The binder covers a patch of bacterial profilin where helices, strands and loops meet, a surface that mixes charged side chains with aromatic and aliphatic ones. The binder is a nanobody, numbered sequentially along its chain. Nothing here has been tested at the bench: structures and binding effects alike are a model's predictions.

Target: MSVATPDWVARHDAKLVASENGQSWMLFFGDELTYLISLIPSKGKHGVKIMQTINGKQLPCDKIFDTADEACLAGLDVFRAKVGW

Starting nanobody: QVQLVESGGGLVQAGGSLRLSCAASGFTFSSYRLAWYRQAPGKEREWVAAISSKYGKTKYADSVKGRFTISRDNAKNTVYLQMNSLKPEDTAVYYCYVLRDLGYWGQGTQVTVSA

A model of the two together, with the target as the first chain:
């Protein structure tokens, strides 16, 4: 699960590359890196950090997961919702 | 405020052509990838074509390659979809899309291709 690219990514002409530890992802259109998505500690639980690579701007995200497994499984869905996919 | 406004849809017979336009405002148009999507009744919205900001590289879904052409005019803040050799299965609402800080969708324009 943590290493598999969700099928909705390819449906948007995008590619998602997971880090070796499976806790961050790079999103590409073609060869252009556009977003960095990371699981981060937040308030003793698990948050999601989303950054635009063009300007280094971190997007607001308040979603917190109770467990690491939930964050790994559903963290990308936070990104999906923000981009309207 | 980001705005995307599609136009150019209509009714056309199979084998015909249409040219869609998407007028954009509220952002630096030349800096962003633009895409077209479509949604047929009862189906999920699907990606159709995209054009990059840098060098204007184009990509197409397999179902439209060779028939559709995406282009952009940065002076007019407009992206186009030239649709040739239209088939009934191309019938859908066509949407313009840009991914900036959020994903932004236009309101859509209806394309209907009759047999």
């Amino acid at each position: 699960m943590s290493v598999a690219t969700p099928d909705w990514v390819a449906r948007h002409d995008a590619k998602l590359v997971a880090s070796e530890n499976g806790q961050s992802w790079m999103l590409f259109f073609g060869d252009e890196l556009t977003y960095l998505i990371s699981l981060i500690p937040s308030k003793g639980k698990h948050g999601v950090k989303i950054m635009q690579t063009i300007n280094g701007k971190q997007l607001p995200c308040d979603k917190i997961f109770d467990t690491a497994d939930e964050a790994c499984l559903a963290g990308l869905d936070v990104f999906r919702a923000k981009v309207g996919w | 405020q980001v705005q995307l406004v599609e136009s150019g849809g209509g009714l056309v017979q199979a084998g015909g052509s249409l040219r869609l336009s998407c007028a954009a405002s509220g952002f630096t148009f030349s800096s962003y990838r633009l895409a077209w999507y479509r949604q047929a009744p009862g189906k999920e919205r699907e990606w159709v074509a995209a054009i990059s900001s840098k060098y204007g590289k184009t990509k197409y879904a397999d179902s439209v390659k060779g028939r559709f052409t995406i282009s952009r005019d940065n002076a007019k803040n407009t992206v186009y979809l030239q649709m040739n050799s239209l088939k009934p299965e191309d019938t859908a609402v066509y949407y313009c899309y840009v991914l900036r800080d959020l994903g932004y969708w236009g309101q859509g324009t209806q394309v209907t291709v009759s047999a």

Each round alters the parent sequence, the best design so far, and is judged against it. Substitutions are always in the binder.

Problem. CDR3's Leu99 packs against the target's Phe29, Tyr35 and Val83, while Arg100 hydrogen-bonds through its backbone to the target's Tyr35 and Gln52. What do L99E and R100I do together?

Solution. Predicted binding is weaker, and the parent stays. The model cannot place the variant reliably, so its contacts are unknown and neither substitution can be singled out.

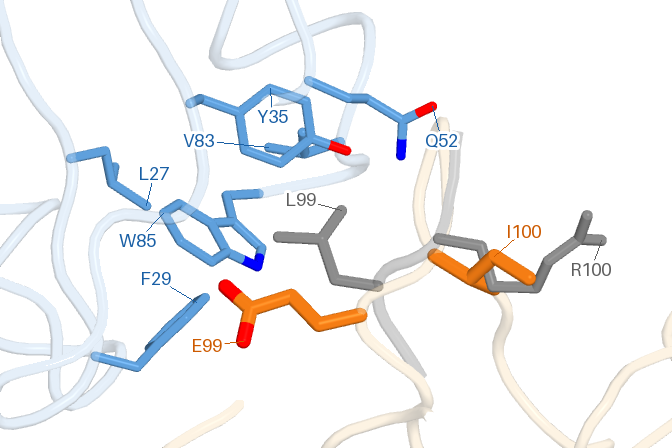
L99E and R100I, laid onto the parent's pose near target Phe29, Tyr35, Gln52 and Val83, with old side chains gray, new ones orange and target residues blue. Dashes in these pictures mark polar contacts in a single prediction; the text counts only contacts that most of the models share.

Problem. What about L99E alone, against the same three target residues?

Solution. This also weakens predicted binding and leaves no dependable pose. Burying a carboxylate among hydrophobic groups probably costs too much.

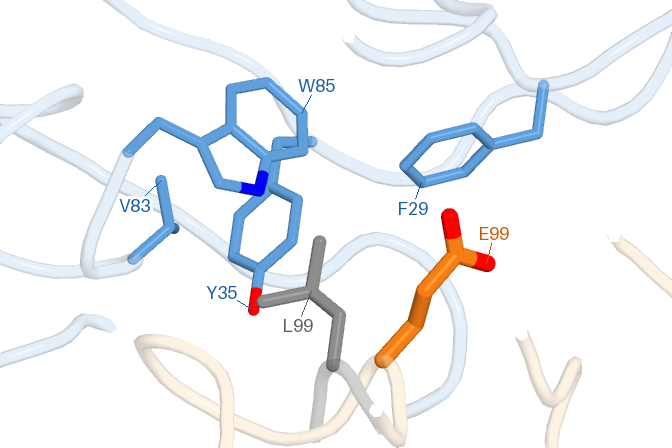
L99E on the parent's pose, near target Phe29, Tyr35 and Val83.

Problem. CDR1's Arg33 forms a salt bridge with the target's Asp13 and lies against its Phe29. How does R33W fare?

Solution. The model predicts weaker binding and finds no convincing pose. A rigid indole may be too bulky here.

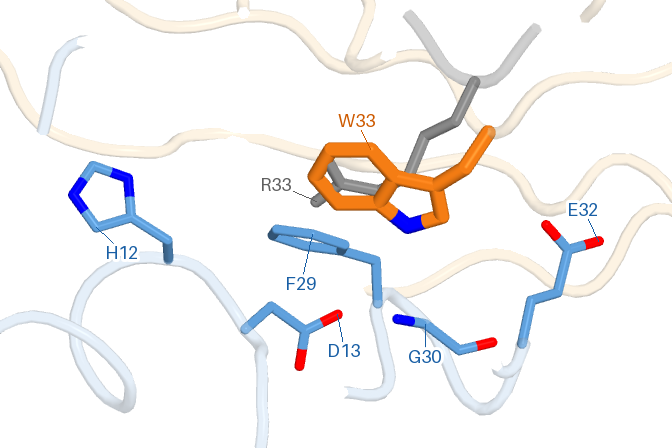
R33W near target Asp13, Phe29 and Glu32.

Problem. R33L replaces that same arginine, and L102E replaces a CDR3 leucine resting on the target's Lys82. What follows?

Solution. Predicted binding is far stronger, and this becomes the parent sequence. Leu33 gives up the salt bridge but stays on Phe29, while Glu102 both packs and pairs with Lys82.

The pose shifts. The binder's Tyr32, Ser53 and Lys57 now reach the target's Ile54, Glu32 and Asp31, respectively; Leu99 leaves Tyr35, and Arg100 loses its backbone bonds. Charge pairing and a more compact side chain at 33 may both help, but their shares cannot be separated.

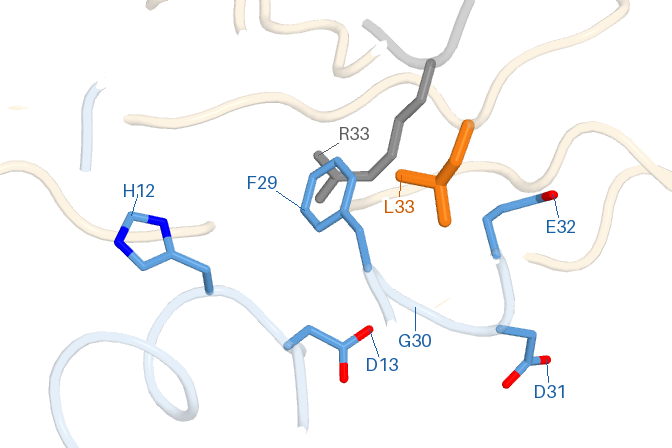
R33L near target Asp13, Phe29 and Glu32.

Problem. CDR3's Gly103 makes a backbone-to-backbone hydrogen bond with the target's Lys82. What is the effect of G103D?

Solution. Binding is predicted to be much weaker, with no reliable pose. Such a close backbone approach may leave no room for a side chain.

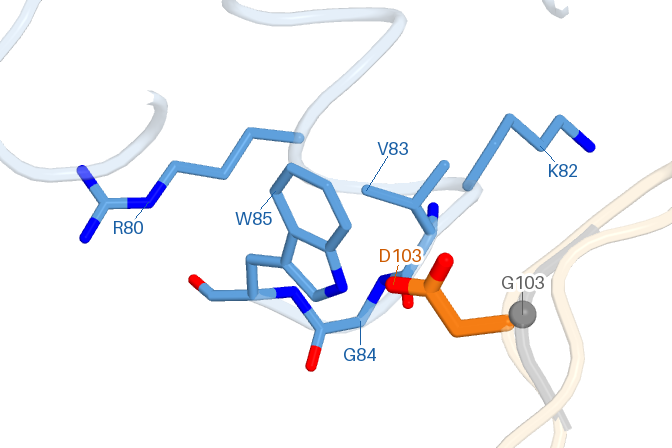
G103D on the parent's pose, near target Lys82, Val83 and Gly84.

Problem. CDR2's Lys59 lies against the target's Asp13 and forms a salt bridge with it. What happens with K59T?

Solution. Predicted binding weakens sharply, and the pose becomes uncertain. Threonine probably lacks both the reach and the charge that this aspartate calls for.

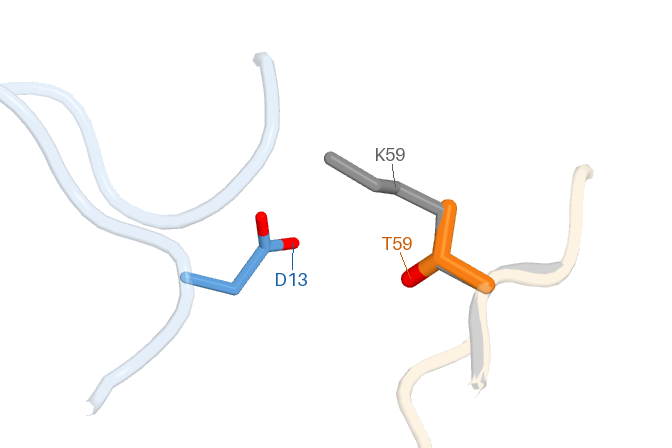
K59T on the parent's pose, near target Asp13.

Problem. CDR2's Lys57 pairs with the target's Asp31, and Arg100 grazes its Ile54. How do K57H and R100M compare?

Solution. The pair gives weaker predicted binding. His57 makes no lasting contact, and Met100 still only grazes Ile54. The salt bridge from Glu102 to Lys82 also goes, as does a bond from the binder's Trp105 to the target's Gly84 backbone. The lost charge pairs are a plausible cause.

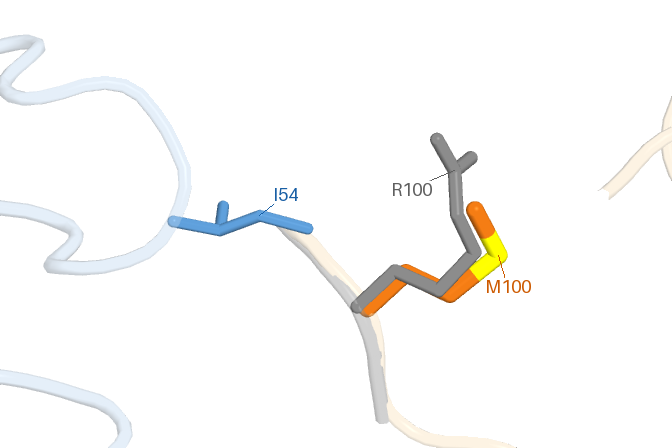
R100M near target Ile54.

Problem. Leu99 now sits on the target's Phe29, Thr34 and Val83, and Gly103 bonds to its Lys82 backbone. What comes of L99V with G103M?

Solution. Far weaker binding is predicted, without a trustworthy pose. Valine may underfill its site or methionine may crowd the backbone; either could suffice.

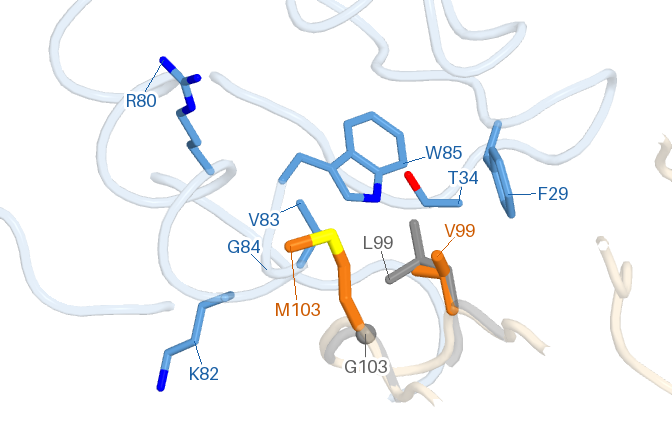
L99V and G103M on the parent's pose, near target Phe29, Thr34, Lys82 and Val83.

Problem. CDR2's Ser52 brushes the target's Glu32, and Lys57 pairs with its Asp31. What do S52R and K57Q bring?

Solution. Predicted binding is much weaker. Arg52 packs on the target's Phe29 and bonds to its backbone, but Gln57 holds no steady contact. The binder's Ser53 loses its bond to Glu32, Tyr97 leaves Phe29 and Leu99 leaves Thr34. Arginine may gain its contacts by displacing others, and the missing salt bridge may add to the cost.

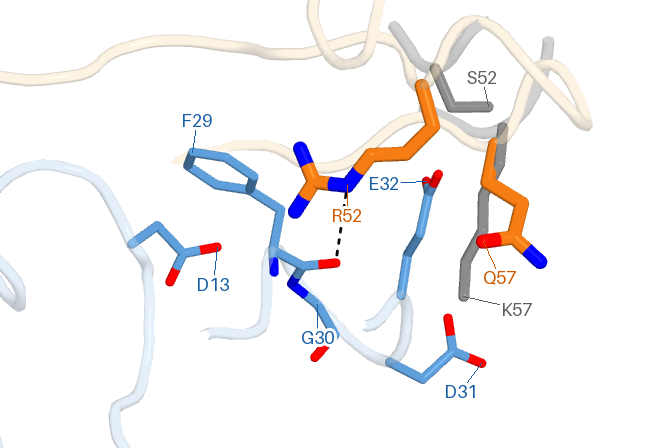
S52R and K57Q near target Phe29, Asp31 and Glu32, with the parent laid onto the new pose.

Problem. CDR1's Ser31 has no lasting contact with the target. What does S31L do?

Solution. Predicted binding is stronger, so Leu31 is carried forward. It merely brushes the target's Glu32, and Trp105 loses its bond to Gly84. These contacts do not explain the gain.

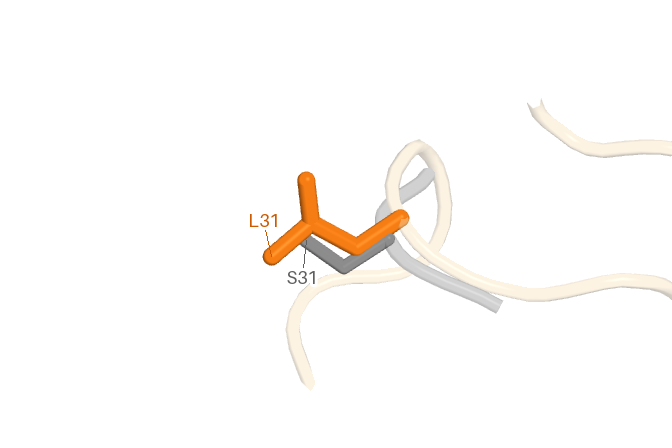
S31L, with no target residue close enough to draw.

Problem. CDR2's Ser53 hydrogen-bonds to the target's Glu32, and Lys59 pairs with its Asp13. How do S53H and K59H perform?

Solution. They make predicted binding far weaker, although each histidine packs against and hydrogen-bonds to the same partner. The Asp13 salt bridge is gone, and a mostly neutral histidine is probably a poor stand-in for lysine. His53 may share the blame.

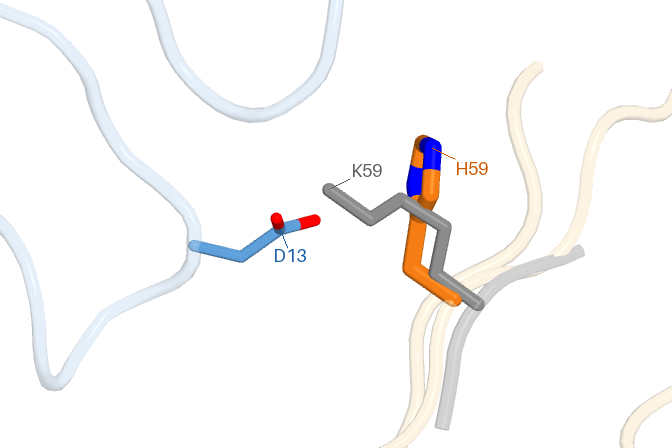
K59H near target Asp13.

Problem. Leu33 packs on the target's Phe29 and Glu32, with a backbone bond to the latter, and Leu99 also rests on Phe29. What results from L33H with L99V?

Solution. The prediction is much weaker binding and no settled pose. Changing both leucines probably spoils the hydrophobic fit around Phe29.

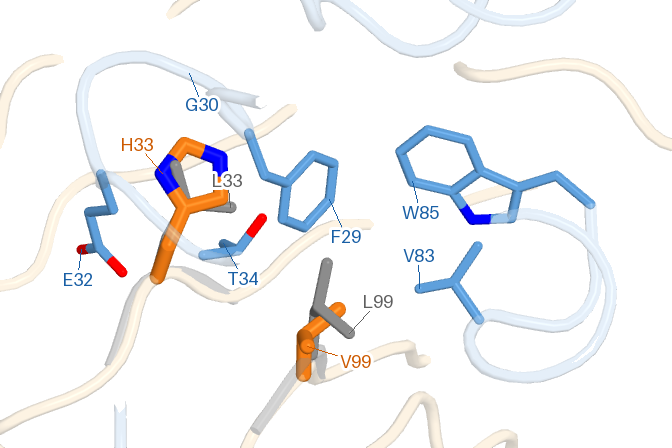
L33H and L99V on the parent's pose, near target Phe29, Glu32, Thr34 and Val83.

Problem. Ser53 bonds to the target's Glu32, while CDR2's Tyr55 has no steady partner. Where do S53A and Y55N lead?

Solution. To stronger predicted binding, and both join the parent sequence. Ala53 only skims Glu32, and Asn55 skims the target's Asp31. Their neighbors gain hydrogen bonds, Ser52 to Asp31 and Lys54 to its backbone. Smaller side chains may let CDR2 settle closer, though neither substitution can take the credit alone.

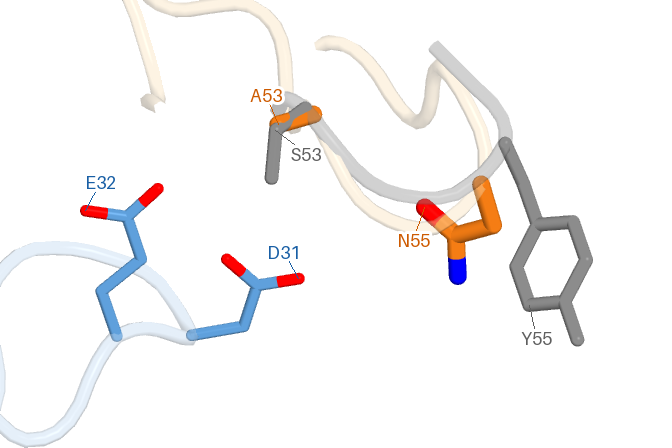
S53A and Y55N near target Asp31 and Glu32.

Problem. Ser52 now bonds to the target's Asp31. CDR3's Tyr97 packs on the target's Phe29 and Trp85, and bonds to Trp85 and the Val83 backbone. What about S52Y with Y97W?

Solution. Predicted binding is far weaker. Tyr52 trades Asp31 for packing on the target's Phe29 and Gly30 and a bond to the Gly30 backbone. Trp97 keeps the old contacts except the bond to Trp85. Trp105 regains Gly84, but Leu33 loses Glu32 and Lys54 loses Asp31. Added bulk may pry CDR1 and CDR2 away.

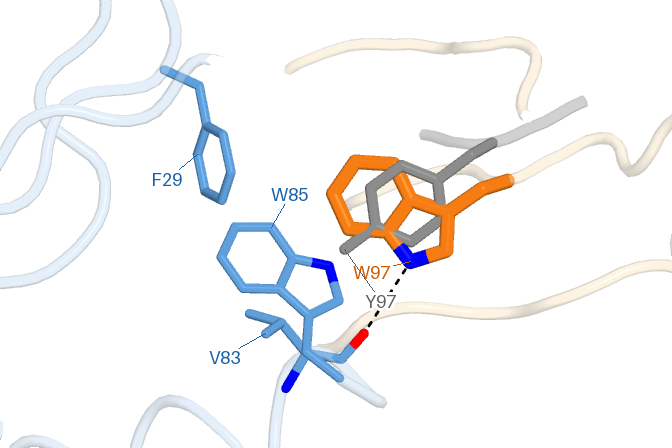
Y97W near target Phe29, Val83 and Trp85.

Problem. Leu33 lies against the target's Phe29 and Glu32. How does L33M compare?

Solution. Predicted binding weakens greatly. Met33 packs on Phe29 and Gly30 but loses Glu32. Ser52 and Lys54 release Asp31, and Arg100 stops packing on Ile54. The longer chain apparently seats the binder differently.

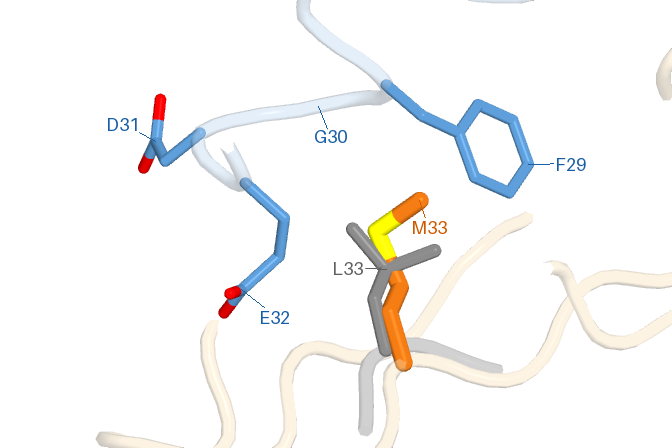
L33M near target Phe29, Gly30, Asp31 and Glu32.

Problem. L33I replaces the same leucine, and G103N replaces the glycine bonded to the target's Lys82. What is their joint effect?

Solution. Much weaker binding is expected, and no reliable pose emerges. Every replacement of Gly103 so far has fared similarly, so isoleucine cannot be judged separately.

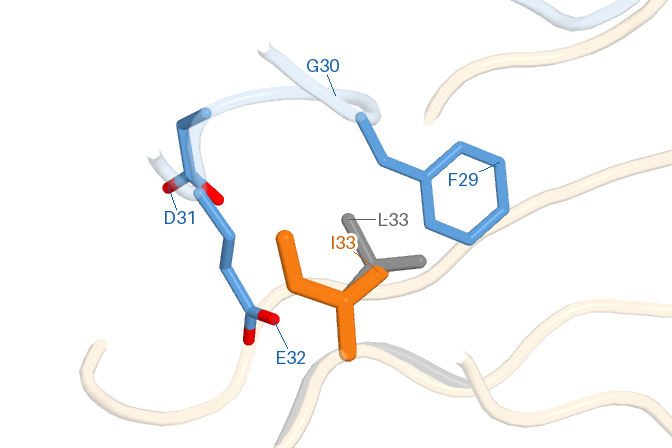
L33I on the parent's pose, near target Phe29 and Glu32.

Problem. CDR3's Asp101 bonds through its backbone to the target's Tyr35 and Gln52, and Glu102 pairs with its Lys82. What do D101N and E102S do?

Solution. The variant has far weaker predicted binding and no clear pose. Serine cannot form the salt bridge, a likely cost, and asparagine might alter the loop's shape.

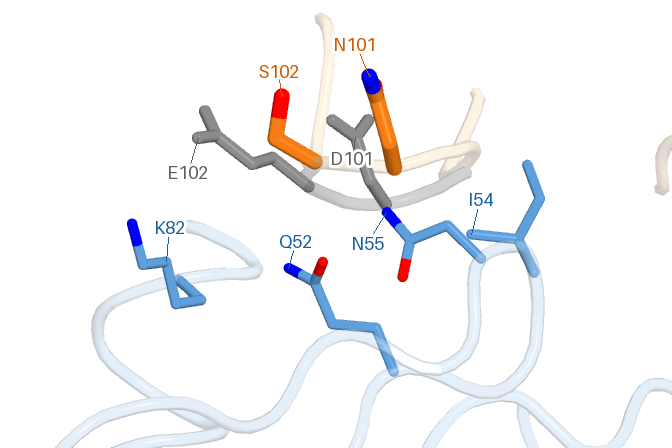
D101N and E102S on the parent's pose, near target Gln52, Ile54 and Lys82.

Problem. What happens when L33T replaces the leucine on the target's Phe29 and Glu32?

Solution. Predicted binding is weaker. Thr33 keeps Phe29 and the backbone bond to Glu32, and swaps packing on Glu32 for another hydrogen bond. As with methionine, Ser52 and Lys54 lose Asp31, suggesting that leucine's shape helps position CDR2.

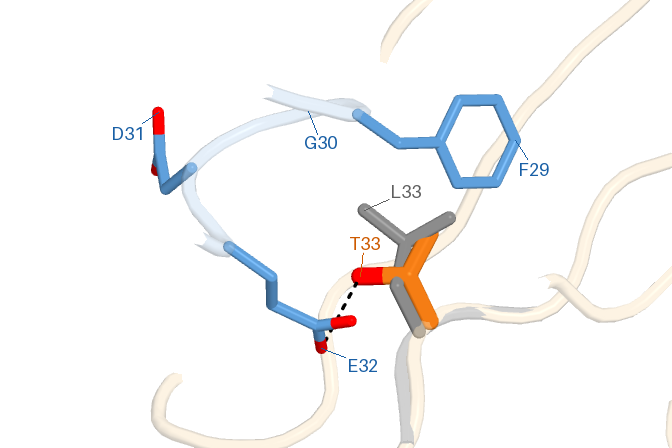
L33T near target Phe29, Asp31 and Glu32.

Problem. Glu102 and Gly103 both hold the target's Lys82, by side chain and by backbone. How do E102I and G103A fare?

Solution. Predicted binding is much weaker, and the model cannot settle on a pose. The charge pair is no longer possible, and even a methyl group at 103 may intrude.

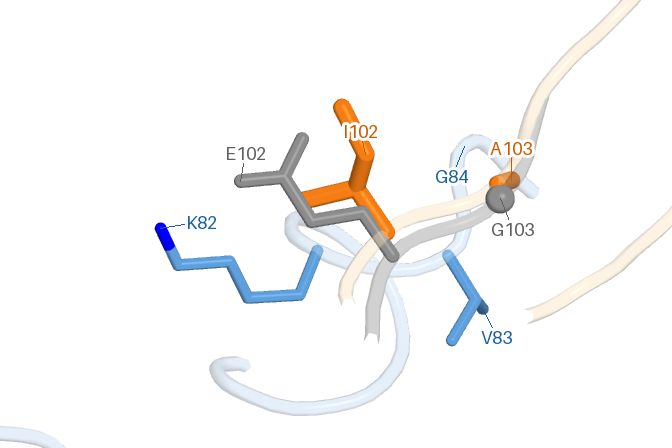
E102I and G103A on the parent's pose, near target Lys82, Val83 and Gly84.

The best design overall carries S31L, R33L, S53A, Y55N and L102E. Its interface is modelled with confidence, and its predicted binding is far stronger than the starting nanobody's.

Final sequence: QVQLVESGGGLVQAGGSLRLSCAASGFTFSLYLLAWYRQAPGKEREWVAAISAKNGKTKYADSVKGRFTISRDNAKNTVYLQMNSLKPEDTAVYYCYVLRDEGYWGQGTQVTVSA

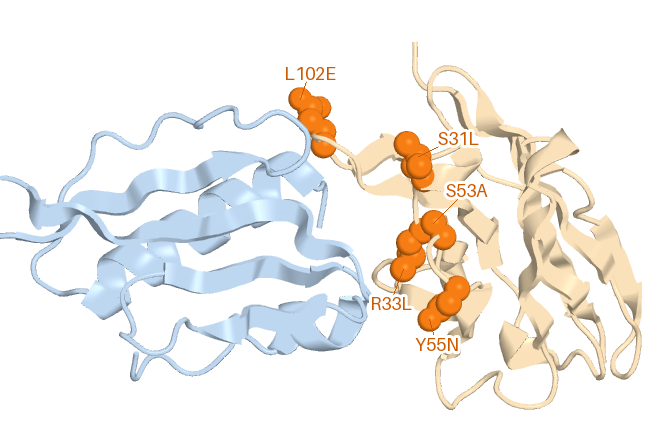
The final complex, with the target pale blue, the binder pale orange and side chains that differ from the start as orange spheres.

The predictions favor a binder that covers the target's Phe29 and Val83 with closely fitted hydrophobic groups: leucines at 33 and 99, beside Tyr97, which also bonds to the target's Trp85. Around this center they favor complementary charges, with Lys59 on the target's Asp13 and Glu102 on its Lys82. Gly103 and Asp101 supply backbone bonds, and the framework's Tyr37 and Trp47 rest on the target's His12.

Facing the target's Asp31 and Glu32, the favored CDR2 has compact residues at 52, 53 and 55 and keeps Lys57, although these positions changed only in pairs. Leucine is preferred over serine at 31, for reasons the contacts leave open. The predictions argue against a negative charge at 99, bulk at 52, replacing Leu33, adding a side chain at 103, and giving up the salt bridges at 59 and 102.